Scientist: The target is the ribonuclease P protein component from Oscillospiraceae.

Target sequence: MNKQPKPLTLTLNKEFRHAYYQGKSCATPYFILYLVRGRTGMRRYGITTSKKLGGAVQRNRARRLLRTAVWALADELPPGKDLVFVARERILSAKSPEVAAALRSALQRVQREPASGVSRRRGKPPAKKAAVPAGSGKEA

Starting binder: VERFIDDEVDIEVEILDGGGASRRSIRSFLLRMYRTFTRYARRNAARGSAEARELADEQRRIAIAFRRQAERLQ

Computed backbone of the complex, before any changes:
């Protein structure tokens, strides 16, 4: 039985300029981190891996790398927040310390960025390989 | 640690503050993320650019995956 069968009936409006910076988010070469208000006294996270990363082996590796980074930095995760990671293809070529370093940097940056997120840079820096479907999803 | 496999998106959820991953707490997280990513997708879809539409589509797929997993936790 569906507890919340609410249809996805979103009314579109013409507000623009928030594509990549709504809420608190930070893109890195290996993942996109979303920081979301959670429950007081809890720290929760979700790791999402898309079929676009490849098969089960690739998705499991991406997940493992992200989980390892999260556990390495567990004491640095903000209390009362929920985190969501969206894995990017580049993570498959990363080493564990690189992902952990990226997470540490992303946590600092995402907590400093304003939620209104008016384009921090016009034309957003394409970061070269980040054009591969990070928050953009273009090649997905 | 709870792991969910969807047709398009795999999701793994963990609660770090002891108590383990109760079914209720994991479901609460999944529903919150469904609503959050639905909101993100709606705002990006309203922007009209090709990049914003693609991001909105990705966020919508993620939102749907969260919702479907929450429904499976009964």
């Amino acid at each position: 039985m569906n507890k919340q069968p609410k249809p996805l009936t979103l009314t579109l409006n013409k507000e623009f300029r928030h594509a990549y910076y709504q809420g608190k988010s930070c893109a890195t070469p290996y993942f996109i981190l979303y920081l979301v208000r959670g429950r007081t006294g809890m720290r929760r996270y979700g790791i999402t891996t898309s079929k676009k990363l490849g098969g089960a082996v690739q998705r499991n590796r991406a997940r493992r790398l992200l989980r390892t980074a999260v556990w390495a930095l567990a004491d640095e995760l903000p209390p009362g927040k929920d985190l969501v990671f969206v894995a990017r293809e580049r993570i498959l070529s990363a080493k564990s310390p690189e992902v952990a370093a990226a997470l540490r940097s992303a946590l600092q940056r995402v907590q400093r960025e304003p939620a209104s997120g008016v384009s921090r840079r016009r034309g957003k820096p394409p970061a070269k390989k980040a054009a591969v479907p990070a928050g953009s999803g273009k090649e997905a | 640690v709870e792991r969910f496999i969807d047709d398009e998106v795999d999701i793994e959820v963990e609660i770090l503050d002891g108590g383990g991953a109760s079914r209720r707490s994991i479901r609460s997280f999944l529903l919150r993320m469904y609503r959050t990513f639905t909101r993100y997708a709606r705002r990006n879809a309203a922007r009209g650019s090709a990049e914003a539409r693609e991001l909105a589509d990705e966020q919508r797929r993620i939102a749907i995956a969260f919702r479907r997993q929450a429904e499976r936790l009964q």

All structures and binding effects here are predicted by computation, not measured in a laboratory.

What does F37Y/R43N do in the first round?

Colleague: Computed binding goes down sharply. In the binder's first helix, F37 rests against target Y34 and V84. Tyrosine keeps both and adds target V86, while N43 loses the arginine's contact with target Q22. Burying a hydroxyl may be costly, but the two mutations cannot be separated.

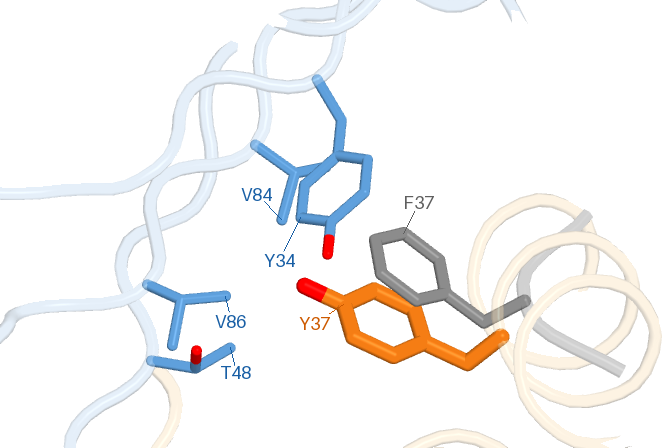
F37Y, with the old side chain gray, the new one orange, and target Y34, T48, V84 and V86 blue. Throughout, dashed lines are the polar contacts of just the one model drawn; the discussion ignores those that don't recur across predictions.

Scientist: How about I11W/R60V?

Colleague: It sends computed binding far down. On the binder's second strand, I11 only grazes target I47 and T48, whereas tryptophan presses against T48. Position 60 has no lasting contact either way. Binder R32 loses its salt bridge to target D82, so the bulky ring may disturb the wider fit.

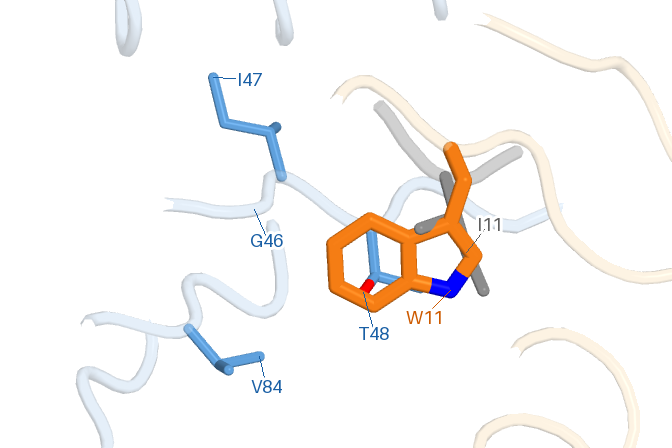
I11W beside target G46, I47, T48 and V84.

Scientist: And E54Y/E58S?

Colleague: Computed binding is about level, so the starting design remains the incumbent. In the binder's second helix, position 54 engages nothing before or after, and serine drops E58's faint touch on target V86. The pose shifts and binder contacts with target H18, A19 and Y20 disappear, suggesting that they contribute little.

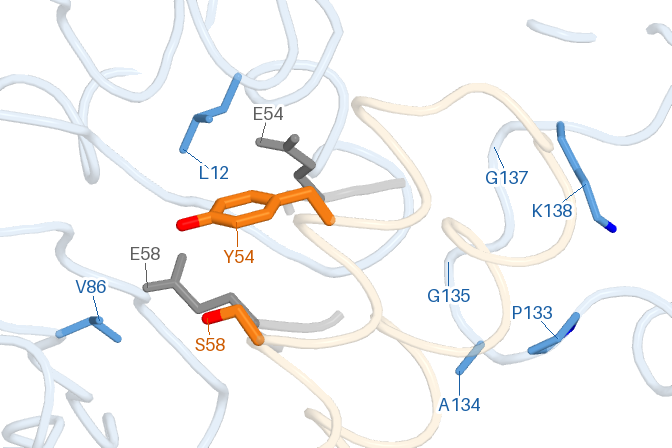
E54Y/E58S with target residues including L12, V86 and K138.

Scientist: What happens with F29N/E58Y?

Colleague: Computed binding goes down steeply. Binder F29, in the first helix, lies across target R44, Y45, G46 and D82, a surface that a small polar asparagine would probably cover poorly. The variant cannot be placed reliably, however, and the tyrosine at 58 may share the blame.

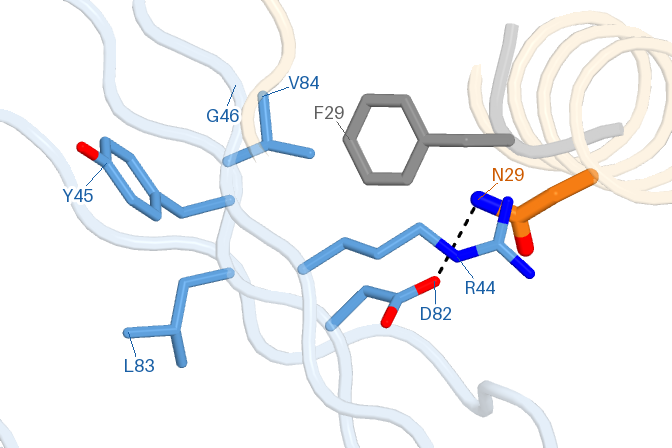
F29N among target R44, Y45, G46 and D82.

Scientist: What about E12L/R43T?

Colleague: Down goes computed binding, by a wide margin. Binder E12, on the second strand, forms salt bridges with target R63 and R67, which leucine cannot make. That is a plausible cause, but binder R43, which meets target Q22, changes too, and the new pose is uncertain.

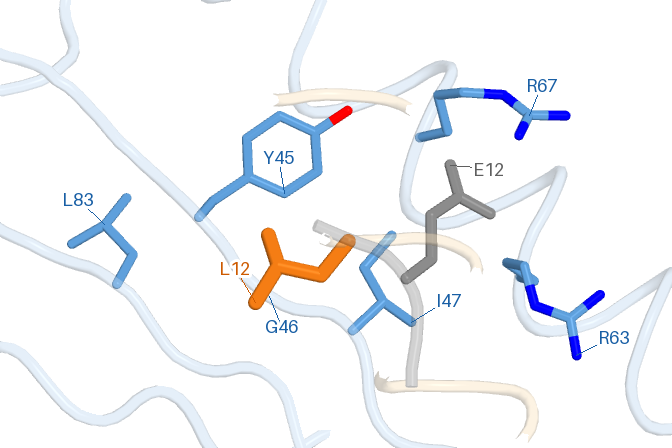
E12L, overlaid on the earlier pose, near target Y45, I47, R63 and R67.

Scientist: Where does Y34E/G48M lead?

Colleague: Computed binding hardly moves, and neither mutation is kept. Binder position 34 in the first helix and position 48 in a loop make no stable target contact before or after, which may explain their tolerance.

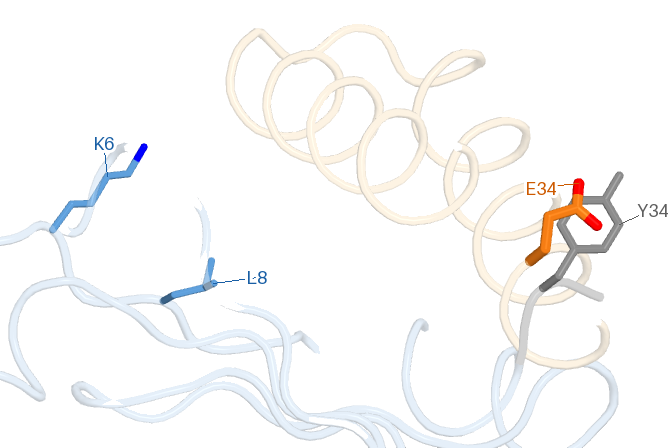
Binder Y34E with target K6 and L8.

Scientist: How does F37L/R61L fare?

Colleague: Computed binding goes up, making this the incumbent. Binder R61, in the second helix, holds a positive charge near target K52. Leucine makes no lasting contact there, so any benefit probably comes from removing repulsion. Binder L37 keeps target Y34 but loses V84, and binder V9 gains target S50. Neither mutation is tested alone.

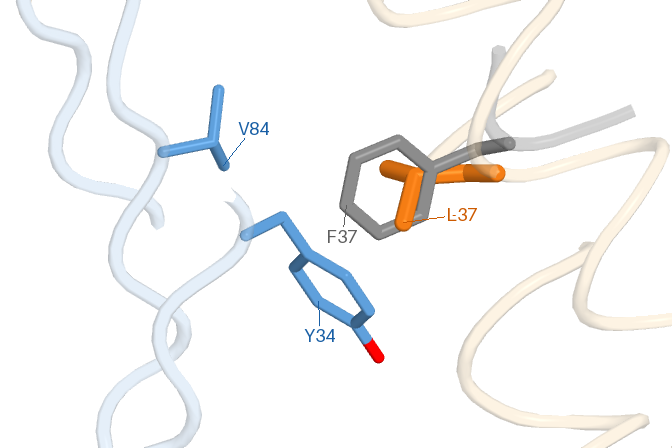
F37L next to target Y34 and V84.

Scientist: What does E14M/R47W do on that background?

Colleague: It takes computed binding down. On the binder's second strand, methionine preserves E14's backbone hydrogen bond to target Y45 and its packing with Y45 and W71, but loses a further hydrogen bond to Y45. Binder R47 only skims target Q22, while tryptophan reaches target E15 and H18. The added packing apparently does not make up for the changes in polarity and charge.

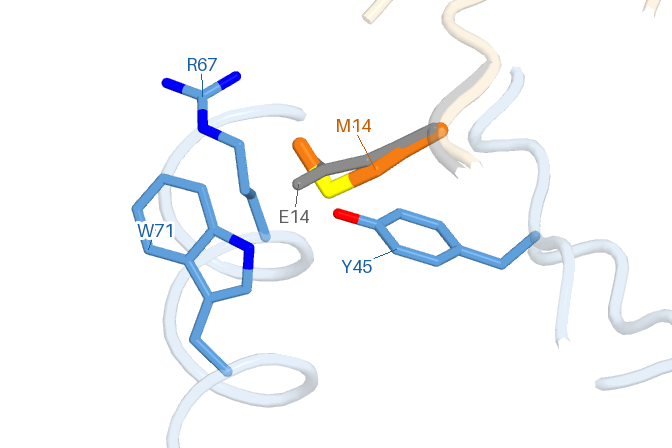
E14M alongside target Y45, R67 and W71.

Scientist: And R3I/E14D?

Colleague: Computed binding goes up, and both mutations carry forward. R3, on the binder's first strand, sits near target R63 and R67, and isoleucine removes that like charge while just brushing R63. Binder D10 regains a salt bridge to R63 that was lost with F37L/R61L. Binder D14 keeps the backbone bond and packing with target Y45 but gives up the extra hydrogen bond and target W71. Relief of repulsion is a likely explanation, though it is not isolated.

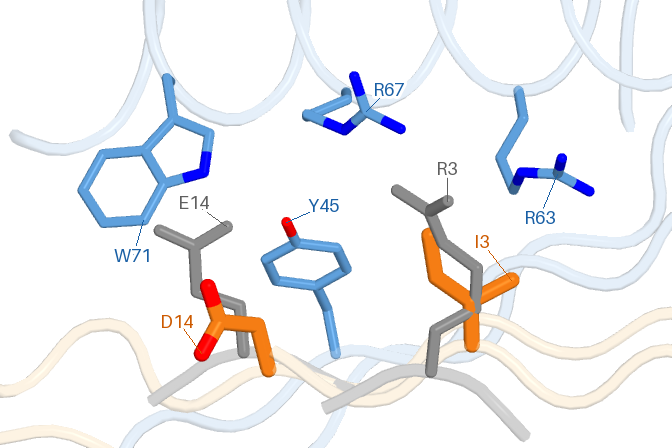
R3I/E14D with target Y45, R63, R67 and W71.

Scientist: What comes of I15A/L37F?

Colleague: This pair moves computed binding up and becomes the incumbent. Alanine, on the binder's second strand, retains only a light touch where I15 leaned on target R44. The restored F37 recovers target V84. The pose shifts, with binder E8 gaining a salt bridge to target K51 and binder D6 a backbone hydrogen bond to target R59. Either mutation could be responsible.

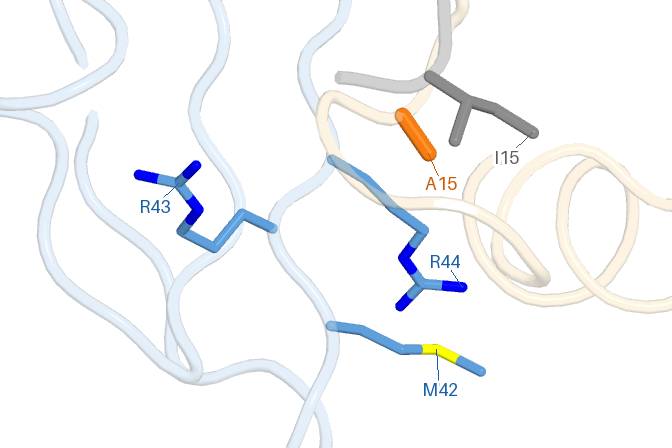
I15A beside target M42, R43 and R44.

Scientist: How about I3M/E12A?

Colleague: Computed binding goes far down. Binder E12 bridges to target R63 and R67, hydrogen bonds to Y45 and pairs with the backbone of I47. Alanine holds none of these in the shifted pose, and binder M3 loses isoleucine's slight contact with those arginines. As with E12L, removing the carboxylate looks costly.

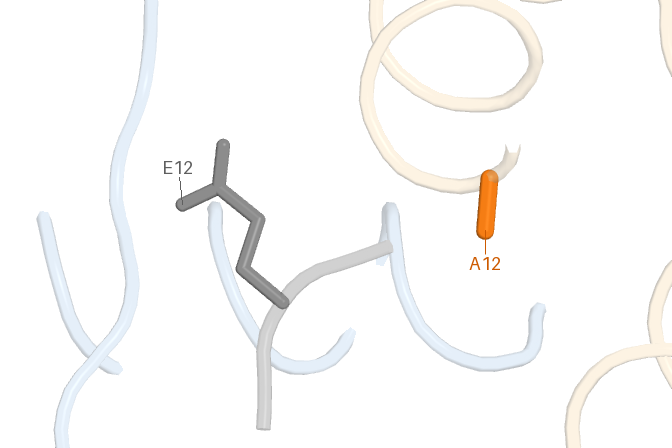
E12A, with the old binder overlaid on the new pose and no target residue near enough to draw.

Scientist: What does S28N/R32D give?

Colleague: A large move down in computed binding. In the incumbent's first helix, S28 hydrogen bonds to target R44, while R32 bonds to the backbone of target R37 despite the like charge of R44 nearby. The variant has no dependable pose, so its contacts cannot tell us what fails.

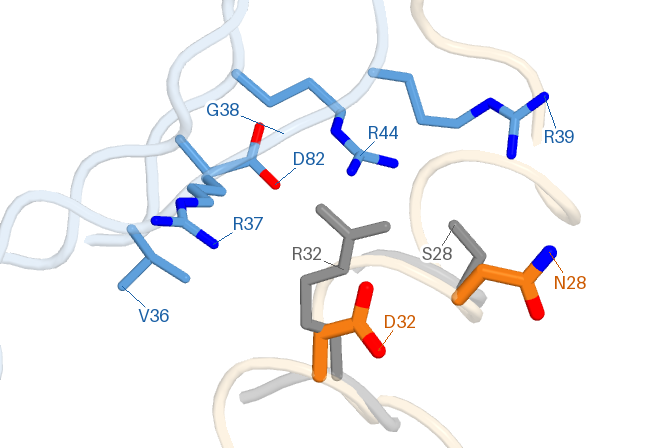
S28N/R32D, overlaid on the earlier pose, near target R37, R39, R44 and D82.

Scientist: And R32D/R47M?

Colleague: Computed binding stays about the same, and the incumbent stands. Binder D32 trades the bond to target R37 for salt bridges with target R39 and R44, but approaches the negative target D82. Binder M47 loses both arginine's contact with target Y21 and its repulsion from target R17. These effects may cancel. Since R32D is tolerated here, the previous round's loss points toward S28N or that particular pairing.

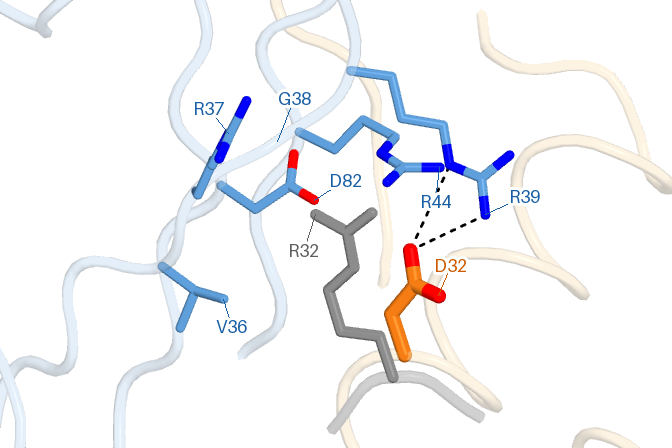
R32D among target R37, R39, R44 and D82.

Scientist: What happens with E12D/E58D?

Colleague: Computed binding goes down heavily. Binder D12 keeps the backbone bond to target I47 and the salt bridge to R67, but loses the bridge to R63 and the hydrogen bond to Y45. Binder D58 loses the bridge that E58 now makes to target K52, and the pose shifts. Both charges are preserved, so reach seems to matter.

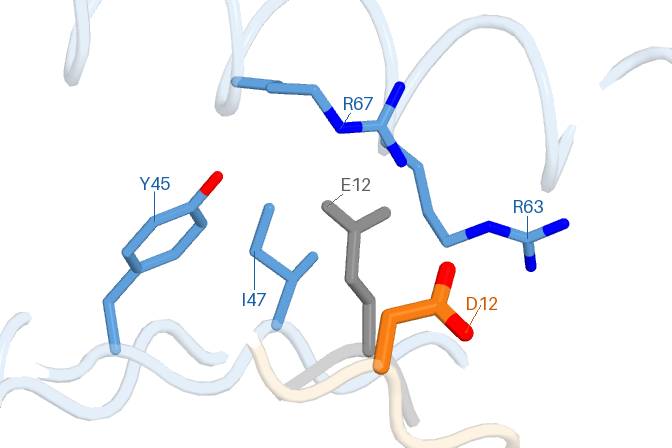
E12D facing target Y45, I47, R63 and R67.

Scientist: How does R32L/E58D compare with the incumbent?

Colleague: It leaves computed binding essentially unchanged and is not kept. Binder L32 settles against target V36, giving up the bond to R37 along with the repulsion from R44. Binder D58 does bridge to target K52 here, which makes E12D the likelier cause of the previous loss.

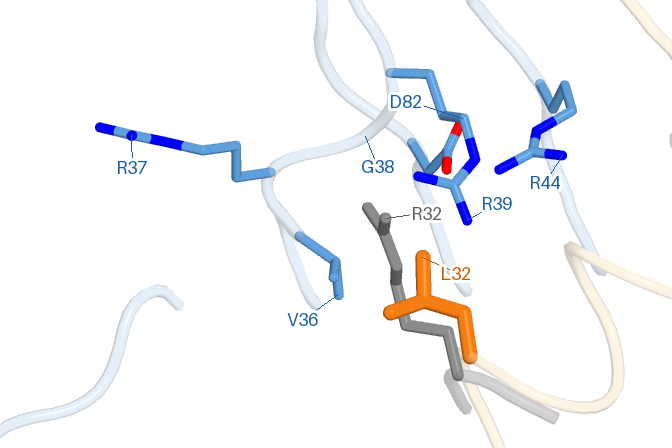
R32L near target V36, R37 and R44.

Scientist: What about I11R/I62L?

Colleague: Computed binding goes down a long way. Binder I11 lightly touches target I47 and T48, and binder I62, in the second helix, sits against target V86. No trustworthy pose emerges for the variant. Arginine, like tryptophan earlier, may be too large for position 11, though leucine's different branching could also matter.

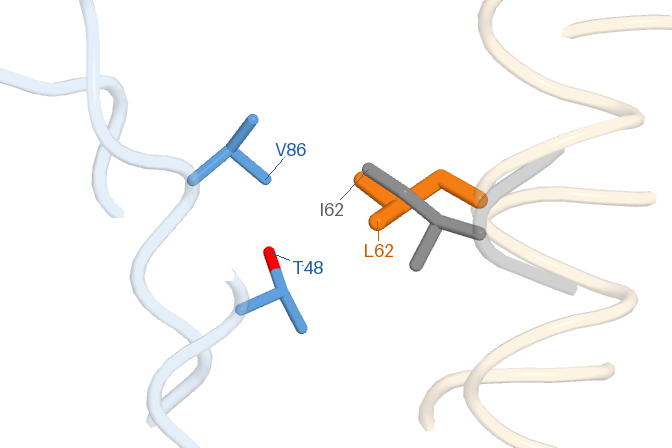
I62L, overlaid on the earlier pose, with target T48 and V86.

Scientist: Which design is best overall?

Colleague: The incumbent from the I15A/L37F round, whose computed binding is far up from the start. It carries R3I/E14D/I15A/R61L, with position 37 back to phenylalanine.

Final binder: VEIFIDDEVDIEVDALDGGGASRRSIRSFLLRMYRTFTRYARRNAARGSAEARELADEQRLIAIAFRRQAERLQ

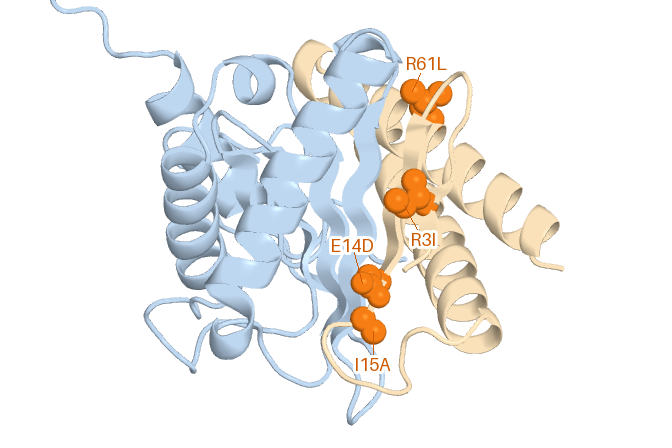
The final complex, with the target pale blue, the binder pale orange and side chains that differ from the start as orange spheres.

Scientist: So what does this target want from a binder?

Colleague: The predictions favor an acidic strand and flanking loops that pair backbone to backbone along target R43 to K51. Binder E8, D10, E12 and D17 meet the target's positive side chains, and position 12 appears to need both the charge and the length of glutamate. Beside them, hydrophobic binder L16, F29, M33, F37, I62 and F66 cover the target's sheet around Y34, Y45, V84 and V86, while binder S25 and S28 hydrogen bond to target R44.

They also favor uncharged residues at binder positions 3 and 61, aspartate at 14 and alanine at 15, while positions 32, 34, 48 and 54 tolerate some change. Because the mutations come in pairs, these assignments are inferences. For predicted binding, avoid arginine facing target K52, R63 or R67, and in the binder avoid enlarging I11, shortening or neutralizing E12, and adding polarity at F29 or F37.